# Substitutions in a minibinder against an Adhaeribacter DUF4440 protein

The target was a DUF4440 domain-containing protein from Adhaeribacter.

Target sequence: MKKIGVLCLFWLGFIGNGFAQTAEEKQVTAAVETFKNALITADKNLLESITADELSYGHSSGKVEDKAAFVNGVINDPIKFNLIDLQDQTIRMAGNTALVRHAFNAKITNNGTPGEIKIRNLLVWQKQKGQWKLLARQAFRVP

Starting binder sequence: SLSAKEQMKAAARALGAKSRYDPDILYIVRVPDENGDDDDDNGPEVVMDKKQLREYLRKYLQQ

The predicted pose of the binder on its target:
Amino acid sequence: MKKIGVLCLFWLGFIGNGFAQTAEEKQVTAAVETFKNALITADKNLLESITADELSYGHSSGKVEDKAAFVNGVINDPIKFNLIDLQDQTIRMAGNTALVRHAFNAKITNNGTPGEIKIRNLLVWQKQKGQWKLLARQAFRVP
Amino acid sequence: SLSAKEQMKAAARALGAKSRYDPDILYIVRVPDENGDDDDDNGPEVVMDKKQLREYLRKYLQQ
Repeated sequence: MKKIGVLCLFWLGFIGNGFAQTAEEKQVTAAVETFKNALITADKNLLESITADELSYGHSSGKVEDKAAFVNGVINDPIKFNLIDLQDQTIRMAGNTALVRHAFNAKITNNGTPGEIKIRNLLVWQKQKGQWKLLARQAFRVP
Repeated sequence: SLSAKEQMKAAARALGAKSRYDPDILYIVRVPDENGDDDDDNGPEVVMDKKQLREYLRKYLQQ
């Protein structure tokens, strides 16, 4: 009689300990995409829903806008975003806060003419009542 | 699509417009191809910052 030594196949494959991080990072990534789409569409309700009431929105010029100024600025600026390509995106989770950095490469219409904007962002996201809201943005140029 | 001449006029107007993104704006302009006709849309598109566009417009408008 053959001994059937059934070696239990350990299906304990290496389950990366980053599974919980991927879930929260996916939520933050989706929030970043919503912010991107809000800029492209200039949708007032979407711009308001994705941003915190405490928003601090910094431009590379050094101008800083609160939420009302940001929303009105997107709607009324002569720049319209046609396409936004986010490259080299990193996400650092810190409890209810997420730090997102990326290259922000946009094709724009500038008062009826084609143009581009190529900058980098720091985005600060905060989870408020189960929803990720944009708390701060600072843009800057890279030489 | 706009001709090089038409794009250049539009780019000059865009330089005058005020934007919250102003220091970051890059301008896409059509320049005449090597055959030198600025009335068609066959020339290459060139990306310029504000300083480069002002210098190019200065030279272009002096022709």

All structures and binding outcomes here were predicted computationally, and none was measured in an experiment.

## p.Arg20Glu

The binder substitution p.Arg20Glu left predicted binding about the same. In the parent, here the starting design, loop residue Arg20 formed salt bridges with the target's Glu65 and Asp77. Glu20 lost these and sat near the like-charged Glu65, but paired with target Lys63 and kept the backbone hydrogen bond to Asp77. With both charges available nearby, the trade may have evened out. The parent kept Arg20.

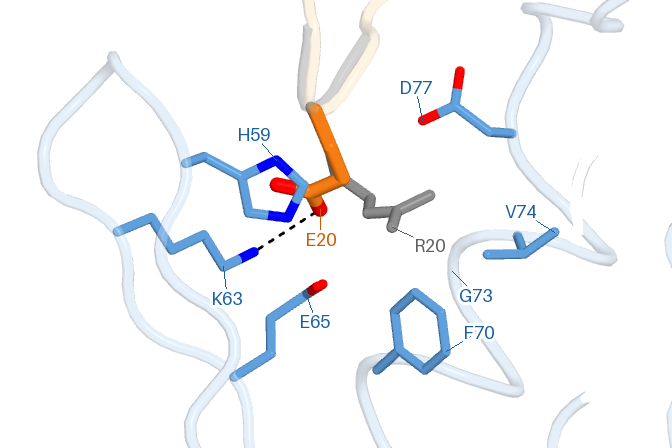
p.Arg20Glu, with the old side chain in gray, the new one in orange and target residues, including Lys63, Glu65 and Asp77, in blue. Throughout, dashed lines are the polar contacts of just the one model drawn; the description keeps to bonds found in a majority of the models.

## p.Ser19Arg

The p.Ser19Arg mutant ranked worse and was dropped. Ser19, in the same binder loop, had hydrogen-bonded to target Asp77. Arginine reached instead to the target's Pro78, Ile79 and Asn110, while its neighbor Arg20 lost a salt bridge to Asp77. The long side chain probably unsettled the loop's grip on that aspartate.

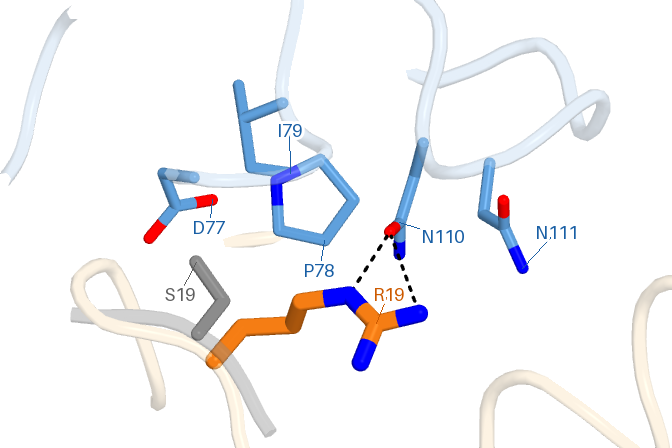
p.Ser19Arg beside target Asp77, Pro78, Ile79 and Asn110.

## p.Tyr27Gln

With p.Tyr27Gln, predicted affinity was essentially unchanged. Tyr27, on the binder's first strand, only grazed the target's Asn110 and Pro114. Glutamine hydrogen-bonded to Asn110, Thr113 and the Pro114 backbone, but such bonds may barely repay the cost of displacing water. Tyr27 stayed.

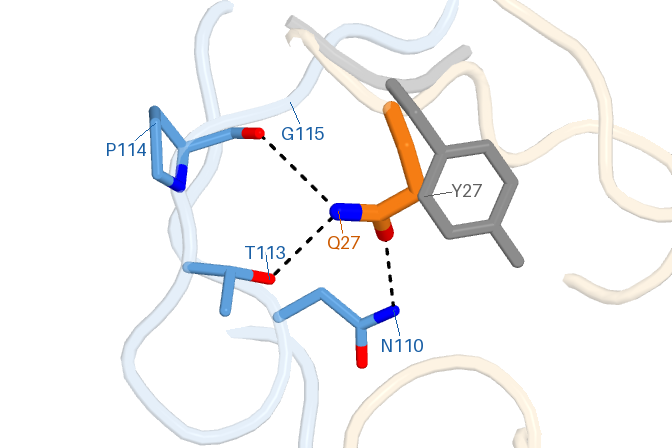
p.Tyr27Gln beside target Asn110, Thr113 and Pro114.

## p.Tyr21Arg

Predicted binding was weaker with p.Tyr21Arg. The binder loop's Tyr21 lay against the target's His59, Asp77, Ile79, Phe81 and Ile117. Arginine still reached the hydrophobic members of that group, but lost His59 and Asp77 and brought a positive charge near target Arg137. Poorer filling and repulsion could both have contributed, and the parent was retained.

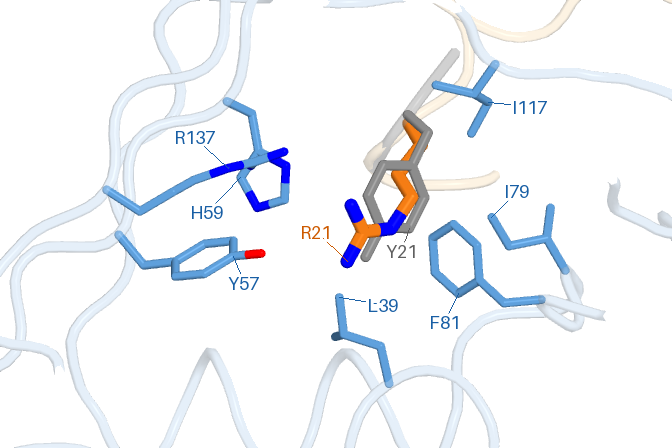
p.Tyr21Arg among target His59, Ile79, Phe81, Ile117 and Arg137.

## p.Asp24Phe

The p.Asp24Phe mutant ranked about level with the parent and was not kept. Binder loop residue Asp24 had a hydrogen bond to target Ser60 and a salt bridge with Arg141. Phenylalanine could make neither, but rested against Ser60, Ser61 and Arg141, and binder Tyr27 gained contacts with target Asn110 and Thr113. The new packing may have offset the lost polar bonds.

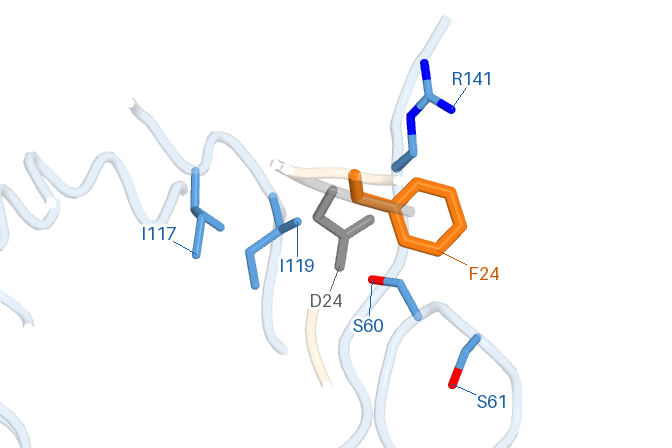
p.Asp24Phe beside target Ser60, Ser61 and Arg141.

## p.Ser19Leu

Predicted affinity decreased sharply with p.Ser19Leu, which was discarded. The mutant could not be placed reliably on the target, so there were no new contacts to interpret. Leucine is bulkier than serine and has no hydroxyl for target Asp77, which suggested again that this position needed a small polar residue.

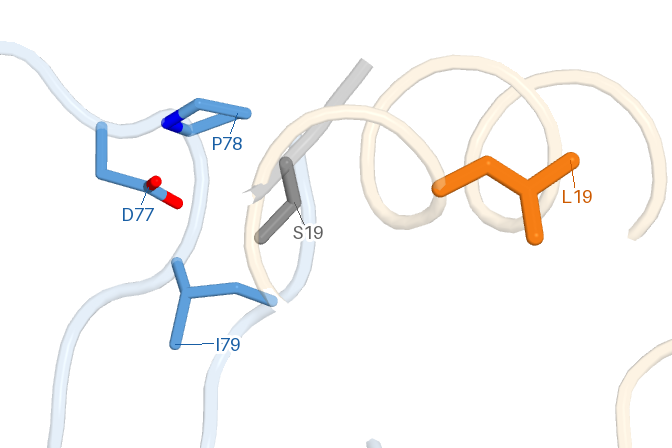
p.Ser19Leu overlaid on the parent's pose, near target Asp77, Pro78 and Ile79.

## p.Ala17Ser

Predicted binding was stronger with p.Ala17Ser. Ala17, in the loop after the binder's first helix, had simply touched target Asn111. Serine hydrogen-bonded to Asn110 and Asn111 and contacted Pro78. The helix also engaged, with binder Ala10 meeting target Gly112 and binder Arg13 bonding to the Asn111 backbone, although binder Leu26 and Ile28 lost packing against target Glu116.

A hydroxyl suits asparagine neighbors and adds little bulk, so it plausibly helped seat the helix against this target loop. This mutant became the parent.

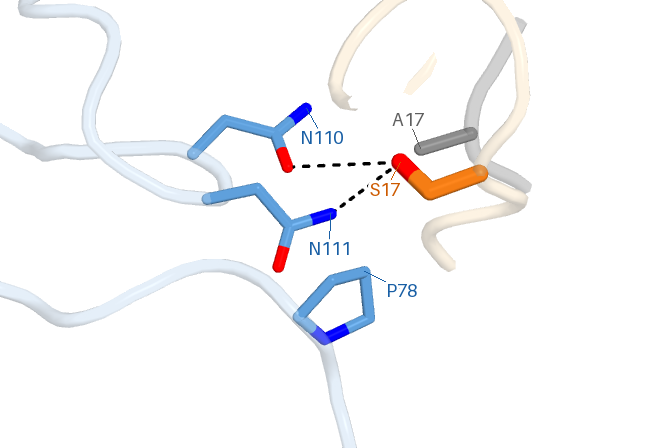
p.Ala17Ser beside target Pro78, Asn110 and Asn111.

## p.Asp24His

The p.Asp24His mutant ranked far worse than the new parent and was set aside. It gave no trustworthy model of the complex. Histidine removed the negative charge that had paired with target Arg141, but so had phenylalanine, without harm, in the earlier parent. Charge loss alone was therefore an incomplete explanation.

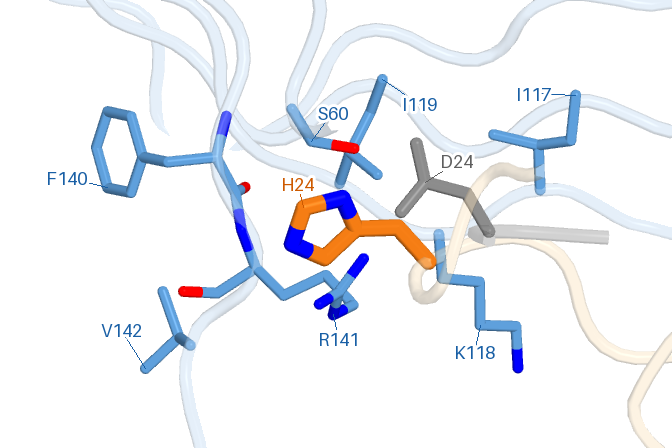
p.Asp24His overlaid on the parent's pose, near target Ser60, Ile119 and Arg141.

## p.Ser19Lys

With p.Ser19Lys, predicted binding was much weaker. Binder Ser19 bonded to target Asp77 and by now also touched Pro78, whereas lysine contacted only Asn110. The binder's helix lost contacts with the target's Asn111, Gly112 and Thr113 as well. Like arginine, lysine formed no salt bridge with Asp77, suggesting that fit mattered more than opposite charge. Ser19 remained.

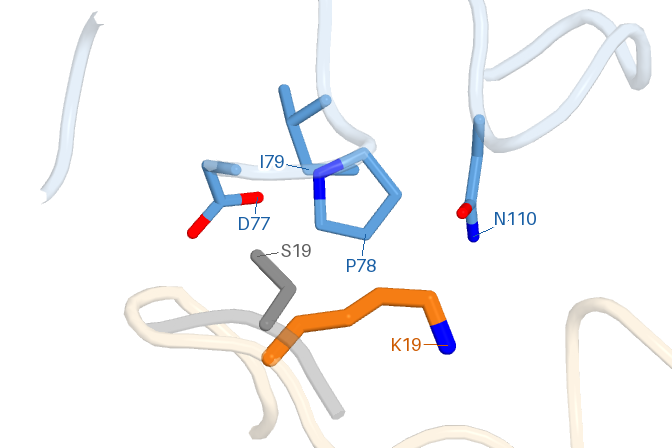
p.Ser19Lys beside target Asp77, Pro78 and Asn110.

## p.Ile25Glu

The substitution p.Ile25Glu caused a large decrease in predicted affinity and was rejected. Binder loop residue Ile25 had leaned on target Ile117, near Ile79 and Ile108. No dependable binding mode emerged for the mutant, perhaps because a carboxylate is costly to bury among isoleucines.

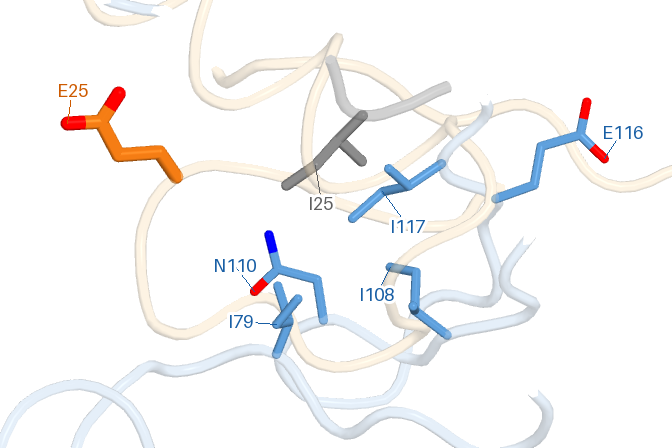
p.Ile25Glu overlaid on the parent's pose, near target Ile79, Ile108 and Ile117.

## p.Ala14Met

The p.Ala14Met mutant ranked much worse, so the parent stood. Ala14, in the binder's first helix, sat against target Asn110. Methionine kept that contact and added Thr113, but binder Ala10, Ala11 and Arg13 lost contacts with target Gly112, Thr113 and Asn111, respectively. The larger side chain may have propped the helix away from the target.

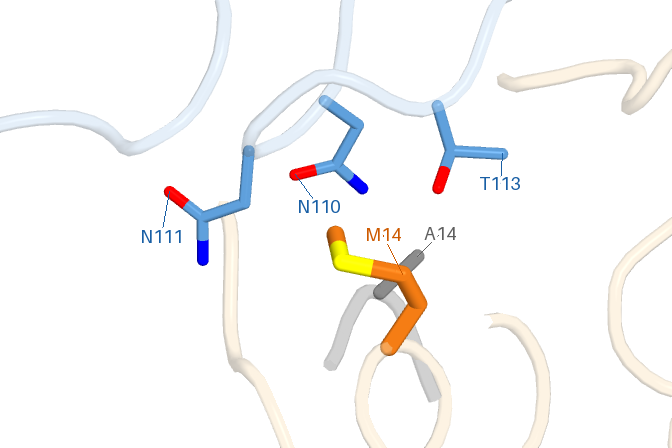
p.Ala14Met beside target Asn110, Asn111 and Thr113.

## p.Ala10Ile

Predicted affinity decreased with p.Ala10Ile, one helical turn earlier. Isoleucine reproduced alanine's packing on the target's Gly112 and Thr113 and its backbone hydrogen bond to Thr113. However, binder Ala11 lost its own bond to Thr113, and Arg13 let go of target Asn111. Extra bulk again seemed to disturb the helix's close approach, and Ala10 was retained.

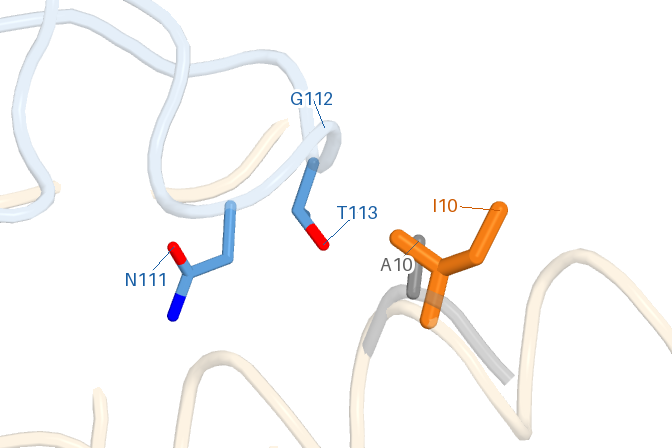
p.Ala10Ile beside target Asn111, Gly112 and Thr113.

## p.Tyr21Leu

The p.Tyr21Leu mutant ranked worse and was not carried forward. Leucine preserved the hydrophobic contacts with the target's Ile79, Phe81 and Ile117, but lacked tyrosine's contacts with His59 and Asp77. Binder Ser17 also lost its bond to target Asn110. Hydrophobicity alone apparently could not replace the ring's shape and reach.

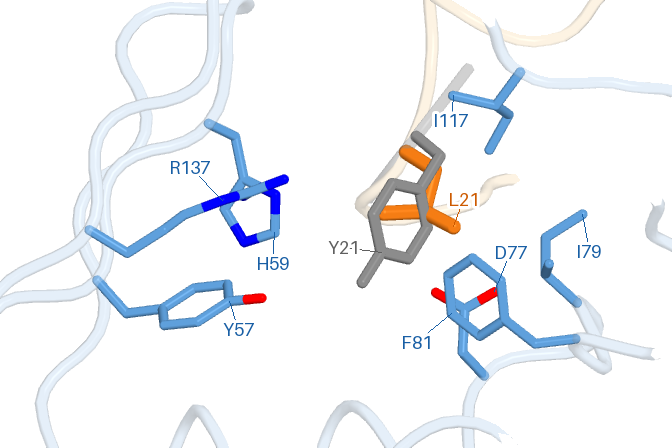
p.Tyr21Leu among target His59, Asp77, Ile79, Phe81 and Ile117.

## p.Asp24Asn

Predicted binding was far weaker with p.Asp24Asn, and the complex could not be modelled with confidence. Asparagine is nearly the shape of aspartate but cannot form the salt bridge with target Arg141. That bridge may have mattered unless something like phenylalanine's packing replaced it, though phenylalanine was tried in a different parent and the explanation remained tentative. Asp24 stayed.

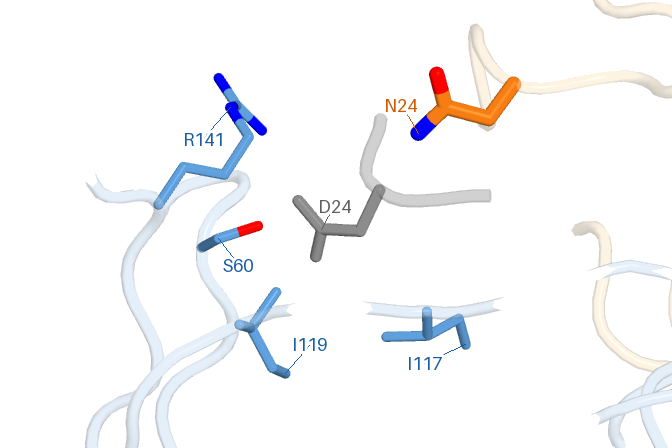
p.Asp24Asn overlaid on the parent's pose, near target Ser60 and Arg141.

## p.Ile28Pro

The substitution p.Ile28Pro made little difference to the ranking and was not adopted. Ile28, on the binder's first strand, shared a backbone hydrogen bond with target Pro114 and lay against Pro114 and Gly115. Proline, which has no backbone NH, only brushed this stretch. Several helix contacts disappeared too, while binder Ala14 picked up target Thr113 and binder Ile25 picked up Asn110. The contacts did not explain why the losses cost so little.

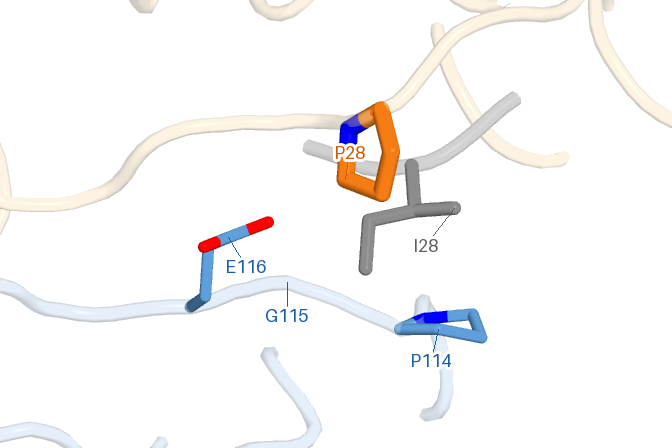
p.Ile28Pro beside target Pro114, Gly115 and Glu116.

## p.Tyr21Asn

With p.Tyr21Asn, predicted affinity decreased, and the parent was kept. Of tyrosine's target partners, the small polar asparagine retained only Ile117, and the binder's helix lost contacts around target Asn111 to Thr113. Every replacement for Tyr21 had given up His59 and Asp77, consistent with a site that needed the whole aromatic side chain.

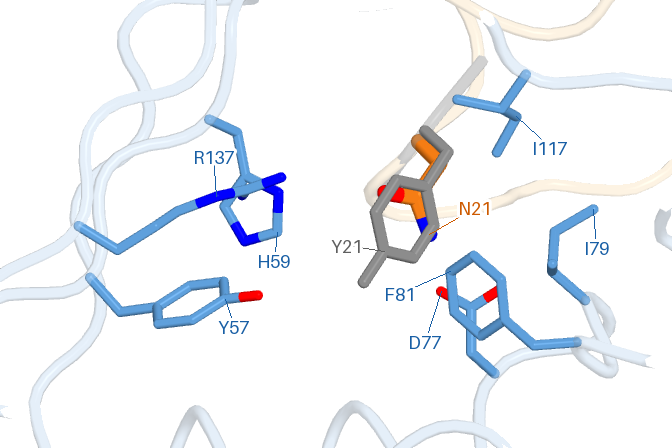
p.Tyr21Asn among target His59, Asp77, Ile79, Phe81 and Ile117.

## p.Ile25Val

The p.Ile25Val mutant ranked better and took over as parent. Binder Ile25 had contacted target Ile117 alone, while valine touched both Ile79 and Ile117. Binder Ser17 gave up its hydrogen bond to target Asn111. Unlike glutamate, valine kept the position nonpolar, and its smaller size may have let it settle more snugly between the isoleucines.

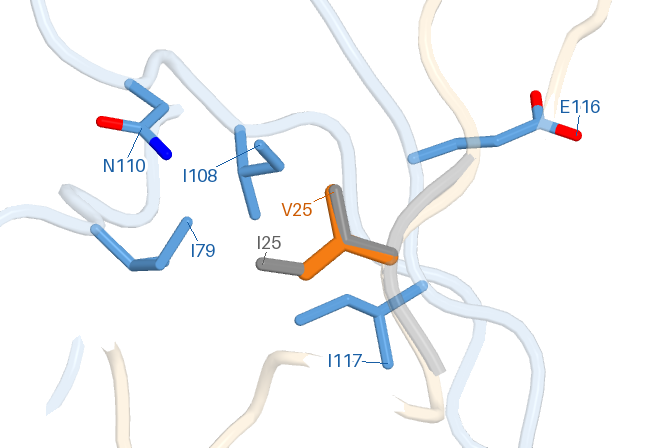
p.Ile25Val among target Ile79, Ile108 and Ile117.

## p.Pro23Asp

Predicted affinity increased with p.Pro23Asp, and the substitution was kept. Binder loop residue Pro23 had rested on target Ser61, whereas aspartate made only glancing contact with Ser61 and Arg141. The gains appeared next door, where binder Asp24 reached target Ile117 and binder Val25 reached Ile108, although Arg20 lost some packing against target Glu65. Removing the rigid proline may have let the loop relax, and a negative charge near Arg141 may have helped, but the mutant did not separate these effects.

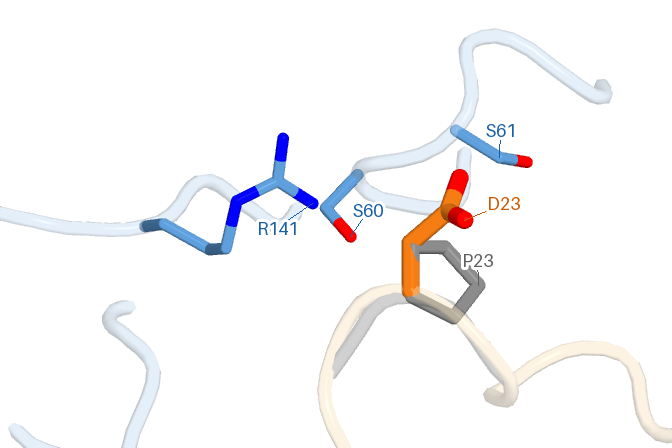
p.Pro23Asp beside target Ser60, Ser61 and Arg141.

## The final design

The best design combined p.Ala17Ser, p.Ile25Val and p.Pro23Asp. It ranked far better than the starting binder, and its interface was predicted with confidence.

Final binder sequence: SLSAKEQMKAAARALGSKSRYDDDVLYIVRVPDENGDDDDDNGPEVVMDKKQLREYLRKYLQQ

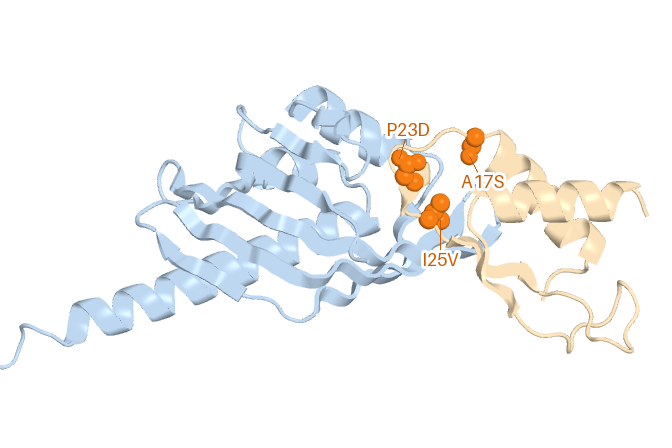
The final complex, with the target in pale blue, the binder in pale orange and the side chains that differ from the start as orange spheres.

## What this target wants from a binder

The predictions favored an interface built around the binder loop from Ser17 to Val25. Position 21 did best with tyrosine, spanning the target's His59, Asp77, Ile79, Phe81 and Ile117. Position 25 favored a compact hydrophobic residue against target Ile79, Ile108 and Ile117. Small hydroxyl side chains suited position 17, by target Asn110, and position 19, by Asp77. Near target Arg141, aspartate was preferred to proline at 23 and was the safest choice at 24, although phenylalanine was tolerated there in the starting design.

On either side of the loop, alanines at binder positions 10 and 14 appeared to let the helix lie close to target Asn110 through Thr113, and binder Leu26 and Ile28 paired by their backbones with target Glu116 and Pro114. Positions 20, 27 and 28 each accepted the one replacement tried, without benefit.

The predictions argued against added bulk at binder positions 10, 14 and 19, loss of the tyrosine at 21, histidine or asparagine at 24, and a negative charge at 25.